# Side-chain choices in a minibinder against UPF0102 protein GA0061081_1179

The target is UPF0102 protein GA0061081_1179, represented by this sequence: MVKLNLIQKANKKQIGEYYENIACQYLLKHGLILLAHNIQFRIGELDLIMLDNKCLVFIEVRYRKNANFGDAEMTVTLNKQNKIKHAAQLWMIEQNLNIENTEFRFDIFAITGKSQKWIINAF

The starting design is a minibinder of 64 residues: MSLEKLYKKLKKKVESPDVTSDIYIQANIELLREFIANDNTIEGFKKFREYAREFNKIYLKSQQ

Co-folded model of the target and the binder:
Amino acid sequence: MVKLNLIQKANKKQIGEYYENIACQYLLKHGLILLAHNIQFRIGELDLIMLDNKCLVFIEVRYRKNANFGDAEMTVTLNKQNKIKHAAQLWMIEQNLNIENTEFRFDIFAITGKSQKWIINAF
Amino acid sequence: MSLEKLYKKLKKKVESPDVTSDIYIQANIELLREFIANDNTIEGFKKFREYAREFNKIYLKSQQ
């Protein structure tokens, strides 16, 4: 029981890292600059943090195997959005960025099978 | 320190055969911090972007 749960957690981490890498490579090829990835705070997590021109971009990576999994692949729950926003504020403070003077946005990178959709300014 | 001098210092780390994603990410953050703190001009931003794009090229090549 315990060993099986640890294996499941390792597989989920590896799967998440795989899809985050796909998103990261796509965005790097589109000229964004990677500043951080897999940032974890007690109050929330950040998948990718990148720079698009002067705009700081917090990207949430979503994955589903195919369209039949019908989940809200294009949406992030309000609770998750708030966690991401709080984590982003903490990260900016750690970088000594003035939140009031920093242009930033939140994007979703949605992967359905091999199809990829970059949703700018998603929330 | 000037943005160019910092770029040249960090480039040595990014070009190292020991480069990791953490080293690459930290290099971009240090450039960003230097630009914001000590330059923050349109021309300074263009230089920062050029330097960070060079780091992207070097890092992506190291992943091949």

The site centers on a target strand running from Ile33 to His37, which presents the hydrophobic side chains of Ile33, Leu34 and Leu35. Around it lie the target's Leu51 on another strand, Leu28 and Gln95 on helices, and Asn53, Lys54 and Leu97 in loops. The binder covers this surface with its second and third helices.

All structures and binding outcomes described here come from computational prediction, and none has been measured in an experiment. Each round makes one substitution in the running best and compares the variant with it.

## Helix 3 beside target Leu51 and the following loop

Round 1 tries Phe45Ser, which comes out level with the starting design in the prediction. The binder's Phe45 rests against Asn53 and Lys54 in a target loop, whereas the serine cannot be placed with confidence. The ring seems to add little against these polar neighbors, and the starting design remains the running best.

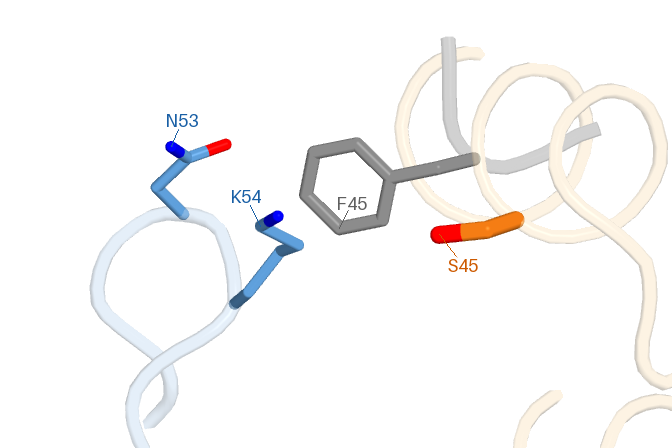
Phe45Ser is shown with the old side chain in gray, the new one in orange, and target Asn53 and Lys54 in blue. These views use one predicted model apiece and draw its polar contacts as dashes; a bond that most other predictions lack is treated as absent in the text.

In round 2, Phe48Val is computed to be neutral and is not kept. The phenylalanine reaches target Leu51, while the shorter valine makes no consistent contact with the target. A hydrophobic contact can thus appear in a model without being essential to predicted binding.

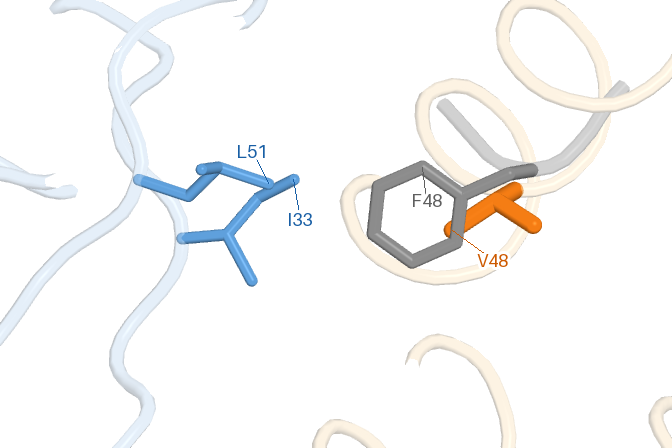
Phe48Val is shown beside target Ile33 and Leu51.

## Helix 2 at either side of the site

Leu32Phe, in round 3, comes out far ahead in the prediction and becomes the running best. The binder's leucine only grazes target Leu35, but phenylalanine lies against target Leu35, Leu51 and Leu97 together. Nearby, binder Ile29 trades its contact with target Leu35 for one with Trp91. The likely explanation is that the larger ring fills a hydrophobic patch that leucine cannot span, shielding more nonpolar surface from water.

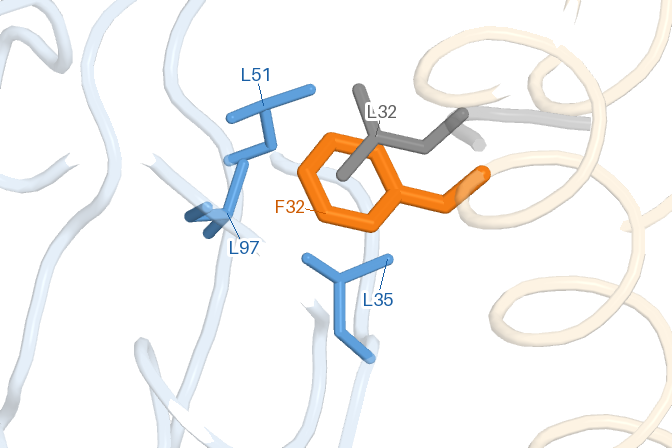
Leu32Phe is shown with target Leu35, Leu51 and Leu97.

Round 4 introduces Ser21Met, which is computed to be strongly favorable and is carried forward. Serine has no stable partner on the target, whereas methionine reaches Cys24 on a target helix. The adjacent binder residue, Asp22, also gains a hydrogen bond to target His37. A long, flexible, nonpolar side chain probably extends the interface here, although its own packing cannot be separated from the effect of the new hydrogen bond.

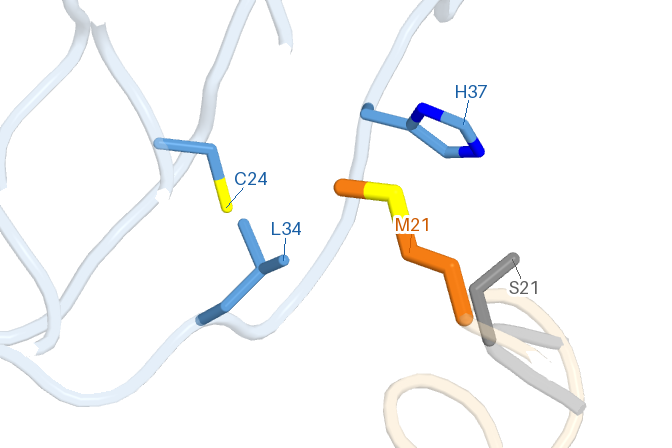
Ser21Met is shown with target Cys24, Leu34 and His37.

## Helix 3 against the target helix

In round 5, Leu60Val comes out behind in the prediction and is set aside. Binder Leu60 sits against target Leu28, and valine, one carbon shorter, loses steady contact with the target. Binder Tyr59 also loses its packing on that leucine, and binder Asn56 its hydrogen bond to the same residue's backbone. Shortening one side chain appears to loosen a whole group of contacts.

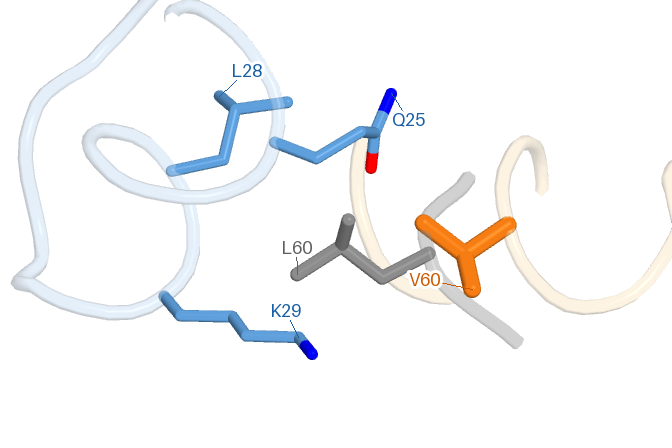
Leu60Val is shown facing target Gln25, Leu28 and Lys29.

Round 6 tests Leu60Glu, which is computed to be unfavorable, so leucine stays. Glutamate gives up target Leu28 and merely brushes target Gln25. Binder Tyr24 loses contact with target Leu28 and Leu34, and binder Asn56 again loses its bond to the Leu28 backbone, although binder Ile25 gains a contact with target Leu35. Together, the two variants suggest that position 60 needs both reach and nonpolar character.

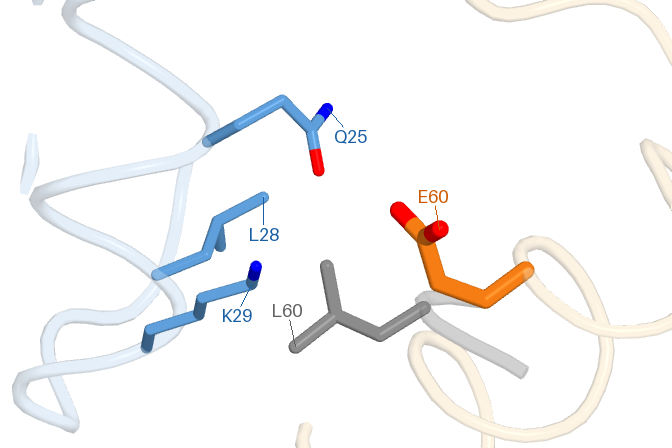
Leu60Glu is shown facing target Gln25, Leu28 and Lys29.

## Helix 2 along the central strand

Ile25Ala, the substitution of round 7, comes out ahead in the prediction and joins the running best. Isoleucine contacts target Leu34 and His37, while alanine retains only Leu34. Binder Met21 now also reaches target Leu34, and binder Phe48 loses a contact with target Ile33. The smaller side chain may let the helix settle more comfortably against the strand, and alanine's high helix propensity may help as well.

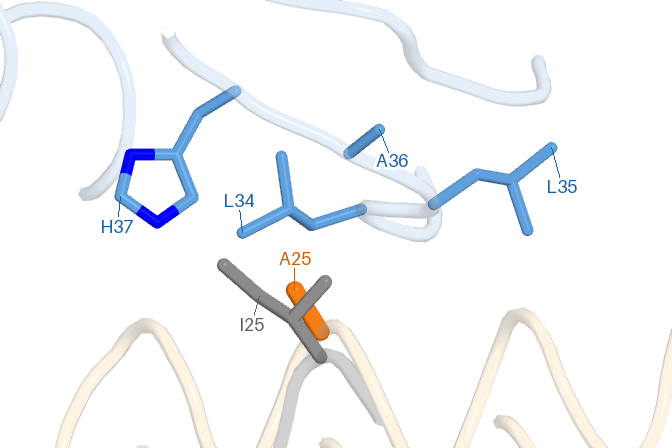
Ile25Ala is shown with target Leu34, Leu35, Ala36 and His37.

In round 8, Tyr24Leu is computed to be favorable and is retained. Both side chains lie against target Leu28 and Leu34, so their direct partners do not explain the difference. Elsewhere, binder Met21 gains contact with target Asn21, and binder Phe48 and Arg49 with target Ile33, while binder Ile36 loses its packing on target Leu97. These scattered changes suggest that the more compact leucine lets the binder sit a little differently.

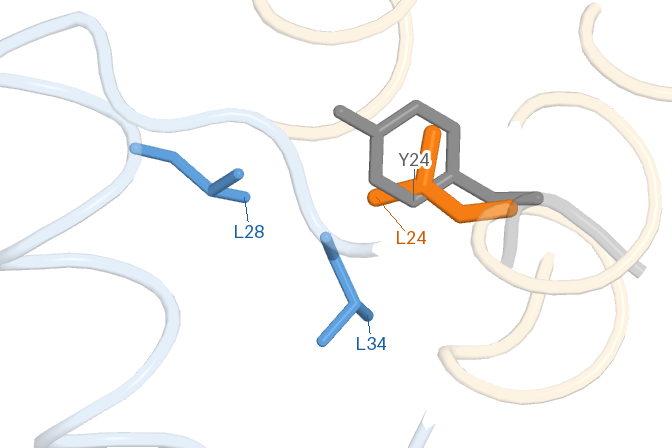
Tyr24Leu is shown beside target Leu28 and Leu34.

Round 9 makes Ile29Leu, and the prediction is essentially unchanged. Isoleucine spans target Leu35 and Trp91, whereas leucine keeps only Trp91, and binder Phe32 loses contact with target Leu97. These losses carry no evident cost, but the running best keeps its isoleucine.

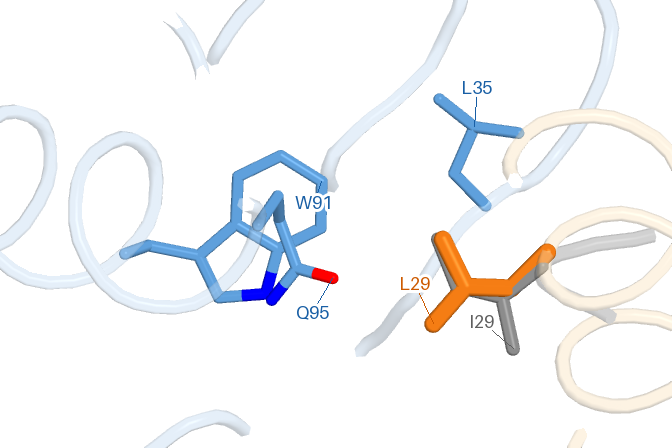
Ile29Leu is shown with target Leu35, Trp91 and Gln95.

Ile29Ser follows in round 10 and also comes out level, so it is not adopted. Serine replaces the packing on target Leu35 and Trp91 with glancing contacts to Leu35 and Gln95, while binder Asp22 gains a backbone hydrogen bond to target His37. Since even a small polar residue is tolerated, position 29 seems to bear little of the load.

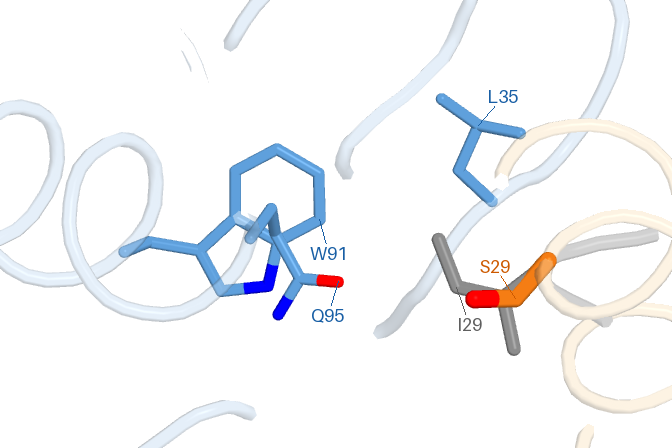
Ile29Ser is shown with target Leu35, Trp91 and Gln95.

## Contacts flanking the strand

Round 11 tries Phe45Asn, which is computed to be neutral and is left out. Asparagine only skims target Lys54, where the ring covered both Asn53 and Lys54. Binder Arg49 gains packing on target Asn53, and binder Arg53 loses its packing on target Gly31. As with serine, the aromatic ring appears dispensable.

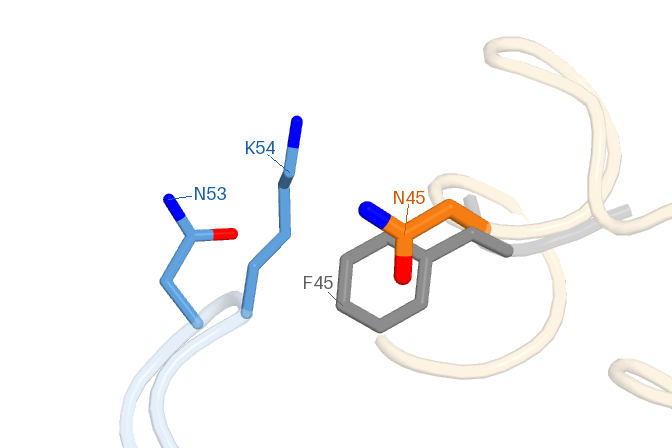
Phe45Asn is shown beside target Asn53 and Lys54.

In round 12, Leu24Met comes out neither ahead nor behind, and leucine is kept. Methionine contacts the same target residues, Leu28 and Leu34. The two side chains are similar in size and both nonpolar, which plausibly makes them interchangeable here.

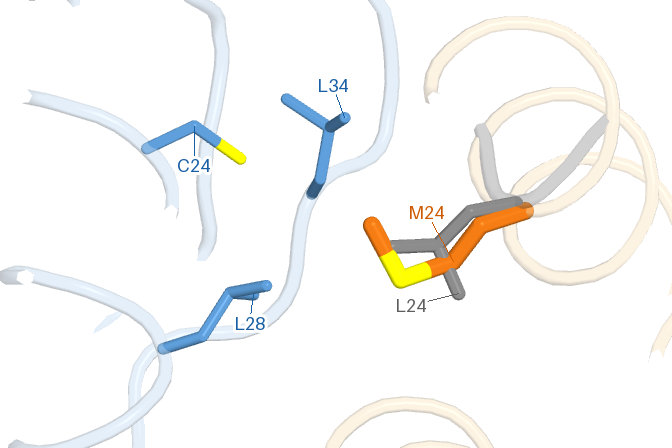
Leu24Met is shown with target Cys24, Leu28 and Leu34.

Ile36Gln, in round 13, leaves the prediction about where it was and is not carried forward. In the running best, isoleucine makes only faint contact with target Leu97, and glutamine is similarly loose against target Gln95 and Leu97. With so little packing at stake, polarity probably matters little.

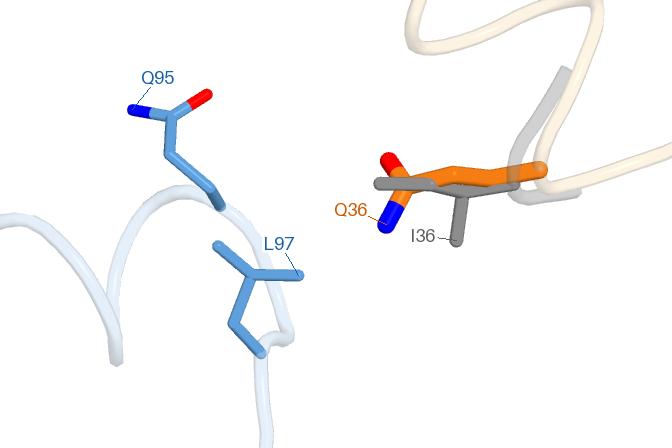
Ile36Gln is shown near target Gln95 and Leu97.

Round 14 introduces Asp22His, with a neutral computed result that leaves aspartate in place. Aspartate forms a hydrogen bond to target His37, which the new histidine scarcely reaches. That bond therefore seems to contribute little, hinting that the gain in round 4 owes more to the methionine itself.

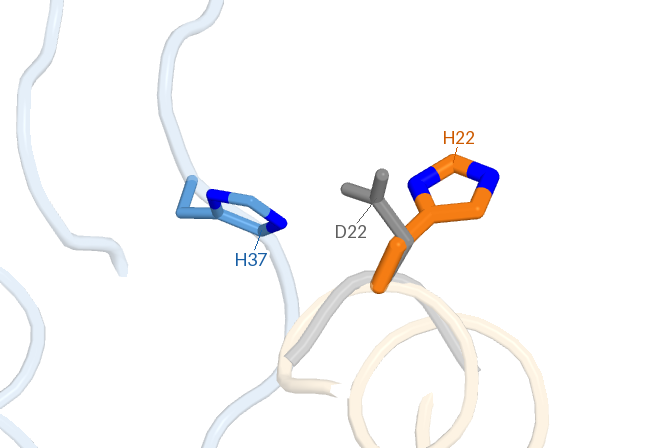
Asp22His is shown beside target His37.

In round 15, Arg53Asn comes out even with the running best and is not kept. The binder's arginine lies against target Gly31 and hydrogen bonds to its backbone, while asparagine makes only marginal contact. Binder Asn56 also loses its bond to the backbone of target Leu28. Because that loss is tolerated here, it is unlikely by itself to explain the results at position 60.

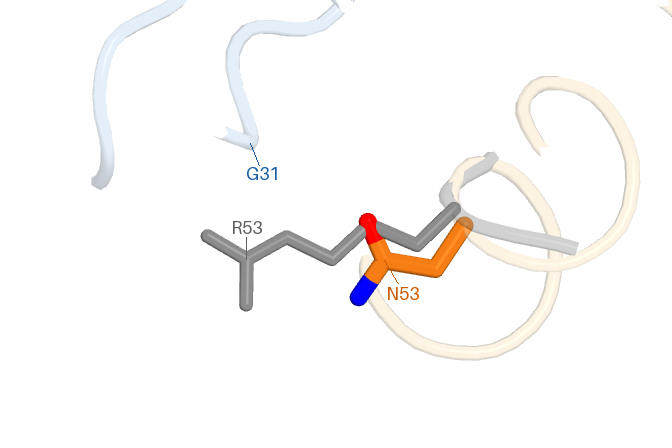
Arg53Asn is shown beside target Gly31.

Asp22Glu, in round 16, is computed to make no appreciable difference, and aspartate stays. Glutamate preserves both the negative charge and the hydrogen bond to target His37. Its extra methylene group is apparently accommodated without benefit.

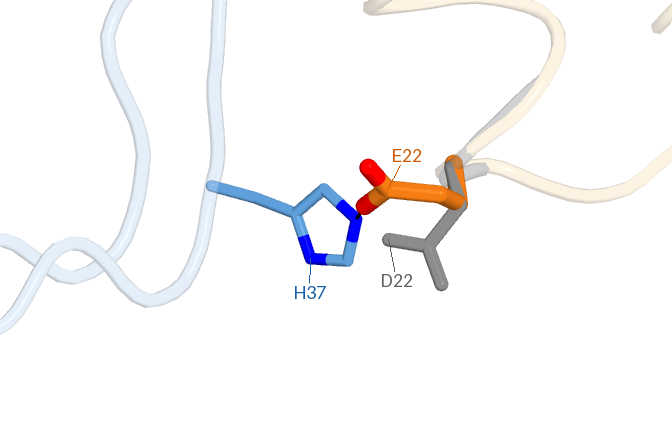
Asp22Glu is shown beside target His37.

Round 17 tests Phe45Leu, which comes out level in the prediction and is not adopted. Leucine keeps contact with target Lys54 but not with target Asn53, against which binder Arg49 now packs. Serine, asparagine and leucine each match phenylalanine, suggesting that this loop has little preference in size or polarity.

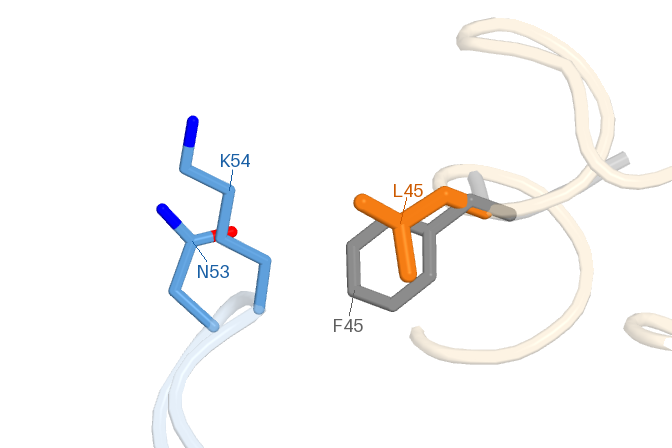
Phe45Leu is shown beside target Asn53 and Lys54.

## The interface as a whole

The best design of the series is the round 8 variant, which carries Ser21Met/Tyr24Leu/Ile25Ala/Leu32Phe. It comes out far ahead of the starting design in the prediction, and its interface is modelled with confidence.

Its sequence is: MSLEKLYKKLKKKVESPDVTMDILAQANIELFREFIANDNTIEGFKKFREYAREFNKIYLKSQQ

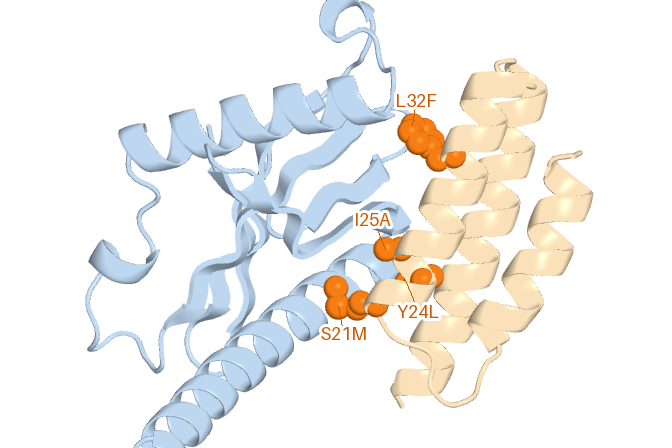
The whole final complex is shown with the target in pale blue, the binder in pale orange, and the side chains that differ from the start as orange spheres.

Against this target, the predictions favor nonpolar side chains sized to the space they face. The largest gains come from phenylalanine at binder position 32, bridging target Leu35, Leu51 and Leu97, and methionine at position 21, reaching target Cys24. Between them, less bulk is preferred, with alanine over isoleucine at position 25 and leucine or methionine over tyrosine at position 24. On helix 3, position 60 favors leucine against target Leu28.

Binder Asn28 and Asn56 form hydrogen bonds to the target backbone in both the starting and final models, but neither is varied, so their importance is untested. Binder positions 22, 29, 36, 45, 48 and 53 tolerate the single substitutions tried and gain nothing from them. The predictions favor keeping the hydrophobic contacts at positions 21, 32 and 60, while avoiding side chains too short to make them, a negative charge at position 60, and excess bulk at positions 24 and 25.